A lone tryptophan lies among the hydrophobic and charged side chains of a helical site on the target, a DUF2383 domain-containing protein from Pseudomonadaceae. The binder was a nanobody. All structures and effects on binding described here were computed, so they are plausible estimates and not measurements.

Target sequence: MHRQASELQAAYLGEVRGENFFLGLAEQLPEGAASMLLLARLERQTGLRMARLLQRHGLPLGDTAHAAAQGRQRAADWLGLGWSQTLEKLEVLVAPYVQRYDSLAIEGDDDDRDILDELAEHERALLEFTRLARQGQISAAKATITRLLAVPA

Starting nanobody: QVQLVESGGGLVQAGGSLRLSCAASGFTFEVLMMAWYRQAPGKEREWVAAIFIQLDETRYADSVKGRFTISRDNAKNTVYLQMNSLKPEDTAVYYCNVLAMIERFSFGEYWGQGTQVTVSA

In silico complex, binder last:
């Protein structure tokens, strides 16, 4: 069994859940909809990279349908929350994963380095997005994400 | 079972003080934030103060800055709200709120049943 197998699968499913969380927020949060769609695109991109990593090691993807449903439900739990409050809670959810994904990359095999570094950079950018957006710097916040996207919308 | 139990509410005259407590139990997951909200009659619930545990930060609504202090007992998962220089406008039901992380974007949000604070002129 791969030394990090459960952590890698959880990270992949975390991207699936995250994509669906942001898609759900975009549907119910008019002020932030464009930003949430942008975040969902990055989750999908990083998720596809993680899926390739799992497949390269012969590891299962896990229950992606369940993760997607969880993401949508968590977004629905925030129905009625304003843009500012959404950003505040988002920062709280993202901050712990910056350190966790930095550690995952540092402890990872050399063969996984490029993808795990991308995962860590993704999470750092997401945290920076939330902080800039909370300061009202929406264009700068979006730039932290768009510079990581392989193909613009 | 996750439970949040608020206490410490009551009737107090303007200028007085109260200390609210919220005892959190049954968490097997990482608690990220402990917060207080309040709801006055006929108004929407509003955020009052929060502790962001991993960020090691406290934040306050503008209407209570300098008068209210949020703190927690690290050993017991208990959060407190010290309310000083109380005004009639602070009259509300005060709710404890906890945000706990299970996995990335898999979280639980929990609410207490509330404790009434009434500030008389």

Residues are numbered sequentially along each chain, not by an antibody scheme. Every swap was in the binder, and each design was built on and compared with the best design so far, initially the starting nanobody.

The first design, Arg59 to Lys with Phe105 to Leu, was a much poorer predicted binder. Arg59 in CDR2 had formed salt bridges with target Glu88 and Glu91, while Phe105 in CDR3 had nestled among target Gly18, Phe21, Phe22, Leu90 and Leu93. Leucine may fill that hydrophobic pocket less well, but no reliable complex emerged to show it.

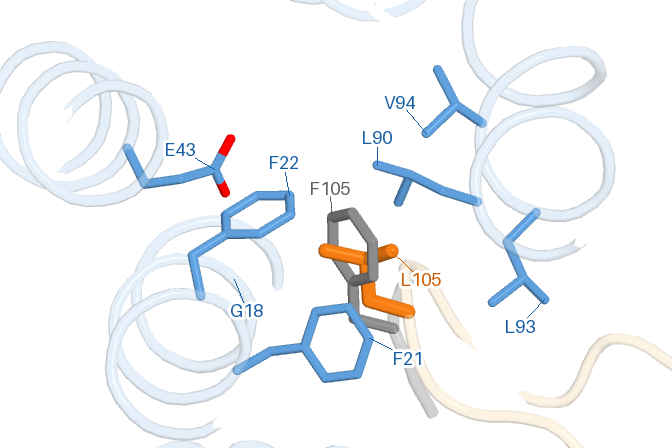
Phe105 to Leu near target Phe21, Phe22 and Leu90, with the old side chain gray, the new one orange and target residues blue. Here and below, any dashes link polar atoms that lie close in one sampled model; the text counts only contacts that most of the models share.

Phe52 to Tyr with Phe107 to Leu was predicted to weaken binding greatly. Phe52 in CDR2 had rested on target Glu88 and Val92, and Phe107 in CDR3 on target Phe21, Arg74, Trp78 and Leu93. Losing a ring among aromatic neighbours could be costly, although the variant's placement was too uncertain to tell.

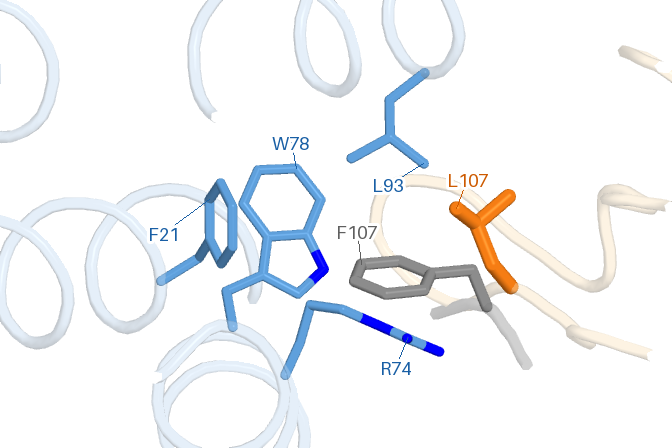
Phe107 to Leu beside target Phe21, Arg74, Trp78 and Leu93.

For Leu55 to Val, Met101 to Phe and Phe107 to Pro, the predicted effect was strongly negative. Leu55 in CDR2 had touched target Glu91, and Met101 in CDR3 target Pro96 and Tyr97. No dependable pose was found. Proline both removes the ring at 107 and constrains the backbone, either of which might disturb the loop.

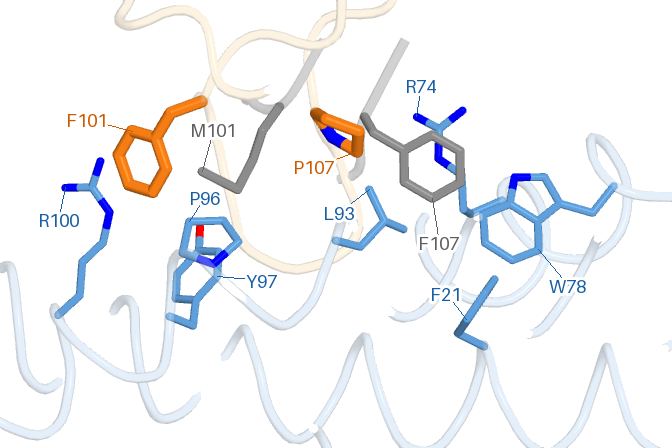
Phe107 to Pro and Met101 to Phe, with target Phe21, Trp78, Pro96 and Tyr97.

Combining Leu32 to Gly, Ser106 to Arg and Glu109 to Asp gave a poorer predicted binder. Glycine gave up the CDR1 packing on target Val92 and Leu93. In CDR3, position 106 traded contact with target Arg17 for a graze of Gln70, and position 109 lost its salt bridge to target Lys89. The cost could not be assigned to one swap.

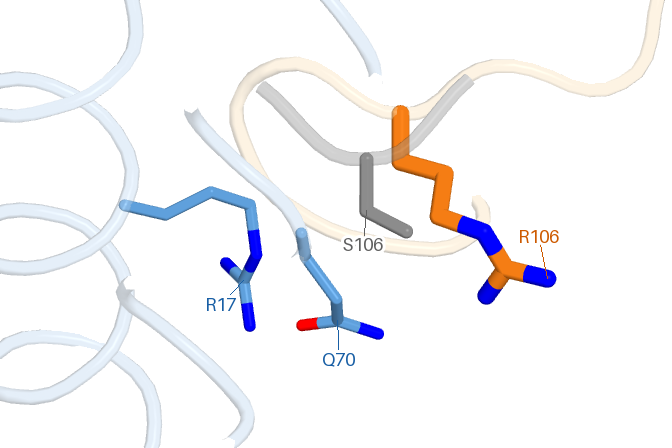
Ser106 to Arg near target Arg17 and Gln70.

Glu103 to Asp, Arg104 to Ile and Phe107 to Tyr, all in CDR3, sharply weakened predicted binding. Glu103 had made little contact, but Arg104 had formed salt bridges with target Glu15, Glu43 and Glu123 and hydrogen bonds to His122 and the Gly14 backbone. Isoleucine cannot serve such an acidic pocket, a plausible but unproven reason why no convincing complex appeared.

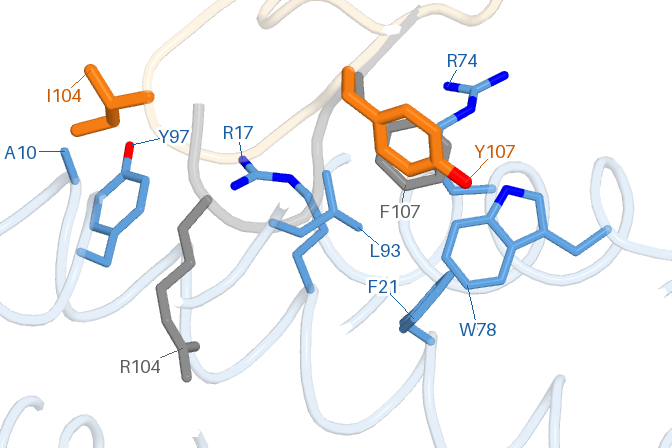
Arg104 to Ile and Phe107 to Tyr, laid onto the earlier design's pose, near target Arg17, Trp78 and Tyr97.

The design carrying Leu32 to Asp and Phe52 to Trp was a far poorer predicted binder. Aspartate, ill suited to a hydrophobic surface, left target Val92 and Leu93, while tryptophan lay on target Glu91 and Val92. The salt bridge from binder Glu30 to target Arg100 also vanished, suggesting a wider shift.

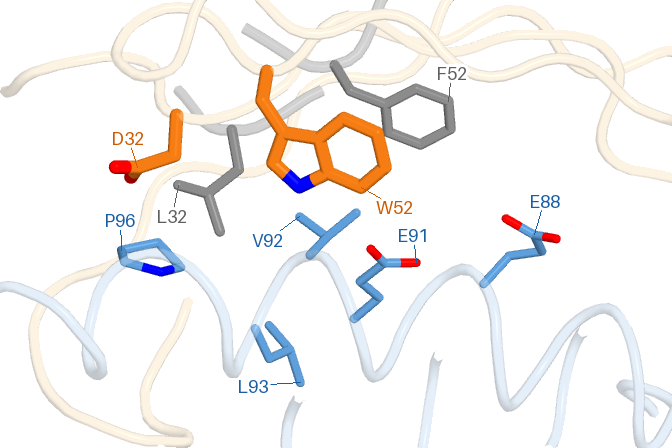
Phe52 to Trp and Leu32 to Asp, with target Glu91, Val92 and Leu93.

Gln54 to Ser with Met101 to Asn was predicted to strengthen binding. Gln54 in CDR2 had leaned on target Pro96, whereas serine hydrogen-bonded to the backbone of target Val92. Asparagine kept the packing on target Tyr97 and added a hydrogen bond to it. Shorter polar side chains apparently suited these spots, and both swaps were carried forward.

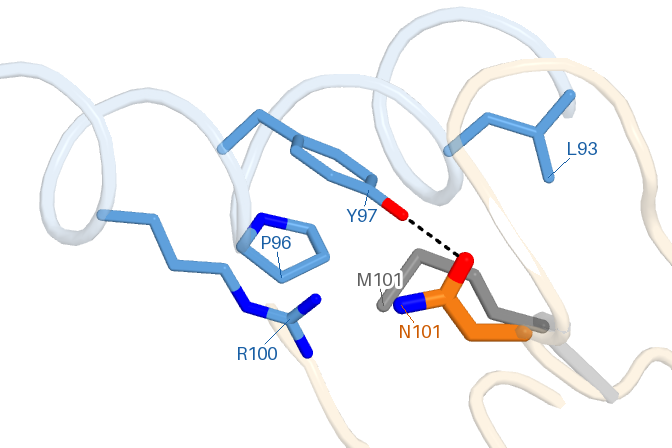
Met101 to Asn beside target Pro96 and Tyr97.

Glu109 to Asp, now made alone, had a positive predicted effect and was kept. The shorter acid retained the salt bridge to target Lys89 and gained a hydrogen bond to target Trp78. Binder Asn97 and Leu99 also engaged that lysine, perhaps because it was held closer. The earlier design containing this swap had probably suffered from its companions.

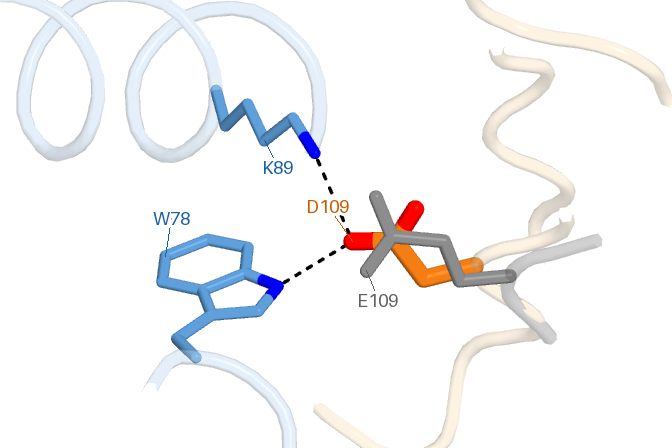
Glu109 to Asp with target Trp78 and Lys89.

Phe52 to Ile, Asn101 to Gly and Ser106 to Gln together made a better predicted binder. Glutamine still touched target Arg17 but also reached Gln70 and hydrogen-bonded to Arg74. Isoleucine kept the contact with target Val92, and glycine gave up target Tyr97. The longer reach at 106 may have helped, though it was not tested alone. All three swaps entered the best design so far.

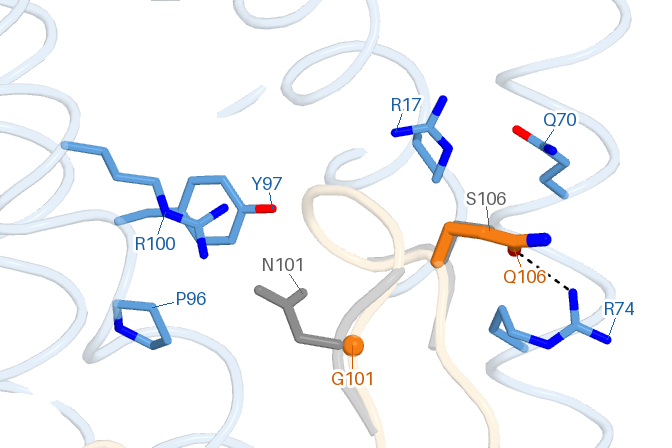
Ser106 to Gln and Asn101 to Gly, with target Arg17, Gln70, Arg74 and Tyr97.

The predicted effect of Gln106 to Asp, Gly108 to Ile and Asp109 to Leu was large and negative. Asp106 formed a salt bridge with target Arg74, and position 108 still had no stable contact. Leucine, however, lost the polar bonds to target Trp78 and Lys89, and binder Asn97 and Leu99 released the lysine too, which probably outweighed the new bridge.

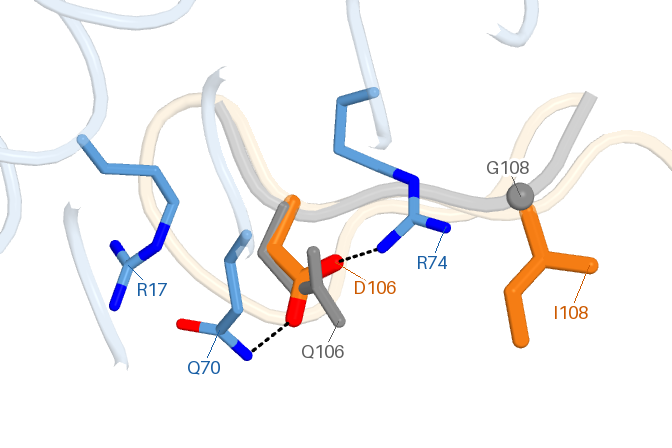
Gln106 to Asp and Gly108 to Ile near target Arg17, Gln70 and Arg74.

Asp109 to Asn, by itself, was predicted to weaken binding severely. The amide held neither target Trp78 nor Lys89, and binder Met33, Asn97 and Leu99 all lost that lysine. Since asparagine matches aspartate in size, the negative charge appeared to organize this cluster.

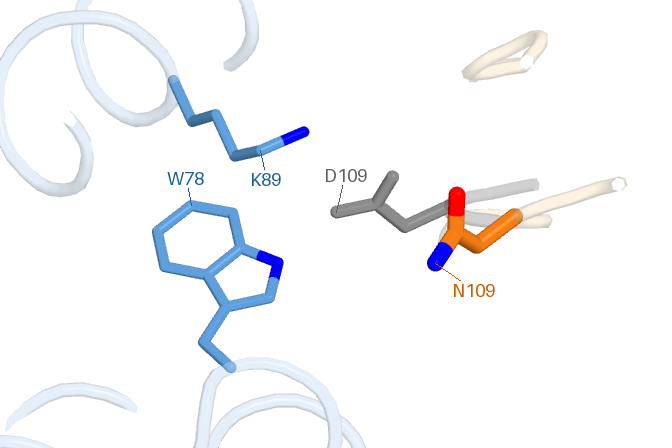
Asp109 to Asn beside target Trp78 and Lys89.

Leu99 to Val with Asp109 to Tyr yielded a poorer predicted binder. Valine, evidently too short, lost the CDR3 packing on target Lys89, Val92 and Leu93. Tyrosine hydrogen-bonded to target Trp78 and Lys89, but offered no charge to pair with the lysine.

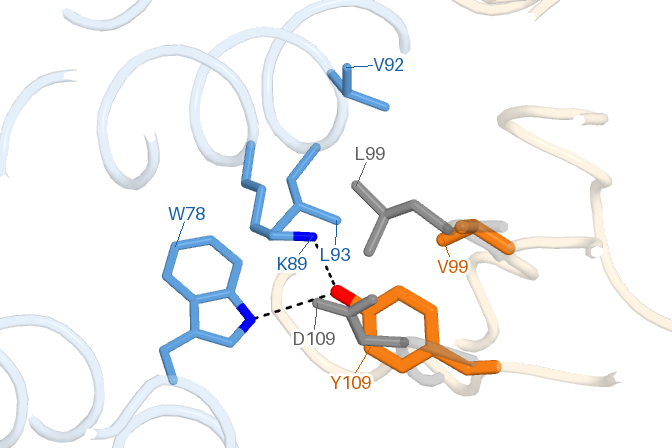
Asp109 to Tyr and Leu99 to Val, with target Trp78, Lys89, Val92 and Leu93.

Ile52 to Leu, Arg59 to Tyr and Arg104 to Tyr had a strongly negative predicted effect. Leu52 stayed on target Val92, and Tyr59 exchanged the salt bridge to target Glu91 for contact with Arg134. Tyr104 occupied the acidic pocket and hydrogen-bonded to target Glu123, but formed no salt bridges. Removing both positive charges was a likely cause.

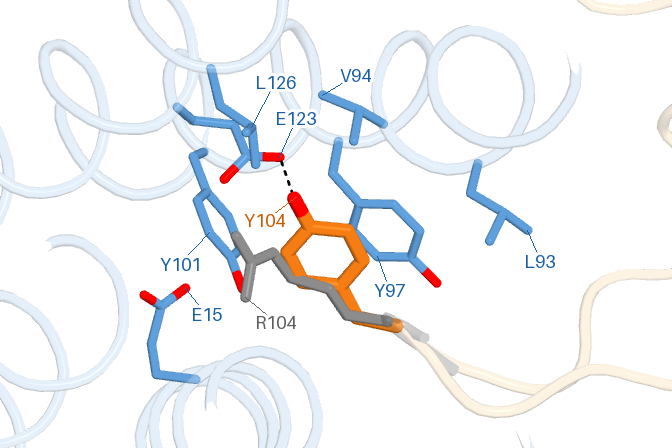
Arg104 to Tyr among target Glu15, Tyr97, Tyr101 and Glu123.

With Leu99 to Arg, Arg104 to Ser and Phe105 to Leu, the nanobody was a much poorer predicted binder. It could not be placed reliably, so the explanation is tentative: the swaps put a charge by target Val92 and Leu93, took one from the acidic pocket and removed the ring from the hydrophobic pocket.

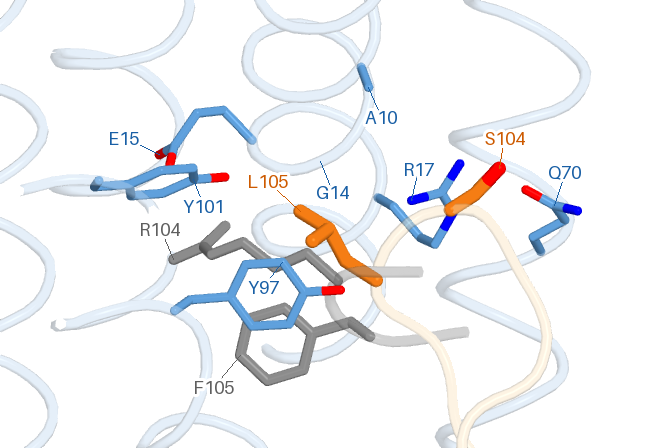
Phe105 to Leu and Arg104 to Ser, laid onto the earlier design's pose, near target Gly14, Glu15, Arg17 and Tyr97.

Leu55 to Gly, Phe105 to Tyr and Asp109 to Glu were predicted to weaken binding. Glycine abandoned target Glu91 and Ala95, while tyrosine kept its pocket contacts except target Leu126. Glutamate still paired with target Lys89 but missed Trp78, consistent with the earlier preference for the shorter acid.

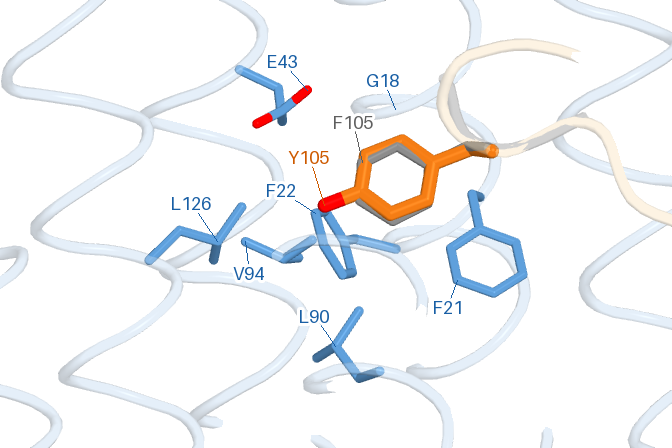
Phe105 to Tyr among target Phe21, Phe22, Leu90 and Leu126.

Arg104 to Lys with Phe105 to Tyr left predicted binding essentially unchanged and was not adopted. Lysine kept a salt bridge to target Glu123 but not to Glu15 or Glu43. Tyrosine stayed on target Phe21 and Phe22 but lost Leu90, Leu93, Val94 and Leu126. The thinner contacts do not explain the tie, though retaining a cation and a ring may have sufficed.

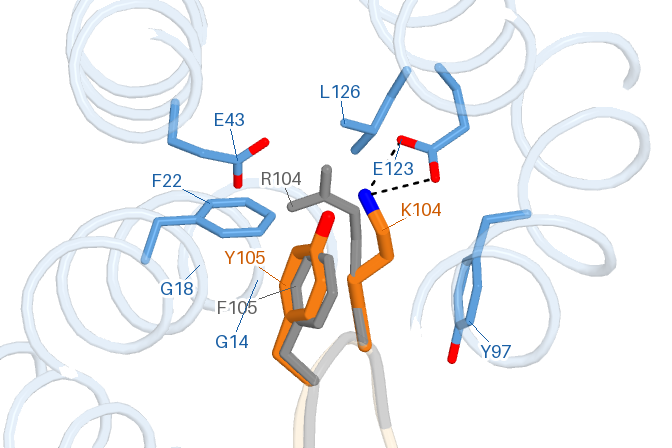
Phe105 to Tyr and Arg104 to Lys, with target Phe22, Glu43, Tyr97 and Glu123.

The best design overall carried Phe52 to Ile, Gln54 to Ser, Met101 to Gly, Ser106 to Gln and Glu109 to Asp. It was a far better predicted binder than the start, with a confidently modelled interface.

Final nanobody: QVQLVESGGGLVQAGGSLRLSCAASGFTFEVLMMAWYRQAPGKEREWVAAIIISLDETRYADSVKGRFTISRDNAKNTVYLQMNSLKPEDTAVYYCNVLAGIERFQFGDYWGQGTQVTVSA

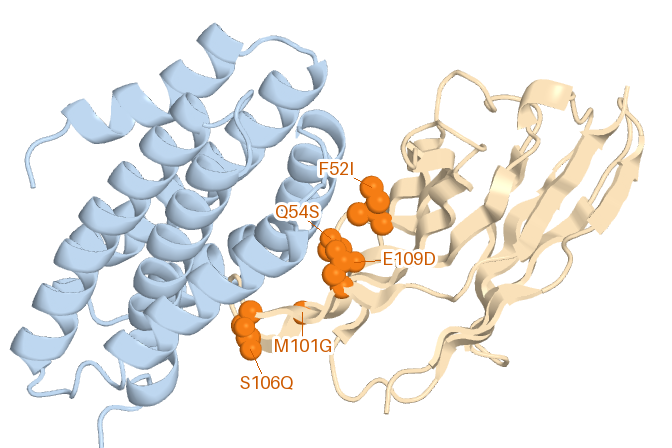
The final complex, with the target pale blue, the binder pale orange and side chains that differ from the start as orange spheres.

Against this target, the predictions favor an interface carried by CDR3. Binder position 104 suits a cation, arginine or possibly lysine, for the acidic pocket around target Glu123. Position 105 suits an aromatic ring against target Phe21 and Phe22, and position 107 a phenylalanine beside target Trp78. The clearest preference, supported by single swaps, is aspartate at binder 109, linking target Trp78 and Lys89.

The predictions also favor binder leucines at 32 and 99 over the target's Val92 and Leu93 patch, with Ile52, Ser54, Leu55, Arg59 and Gln106 making supporting contacts, while position 101 needs no side chain. They argue against neutralizing binder 104 or 109, replacing the phenylalanine at 107, removing the ring at 105, and shrinking or charging those leucines. Apart from position 109, these preferences rest on combined swaps and remain less certain.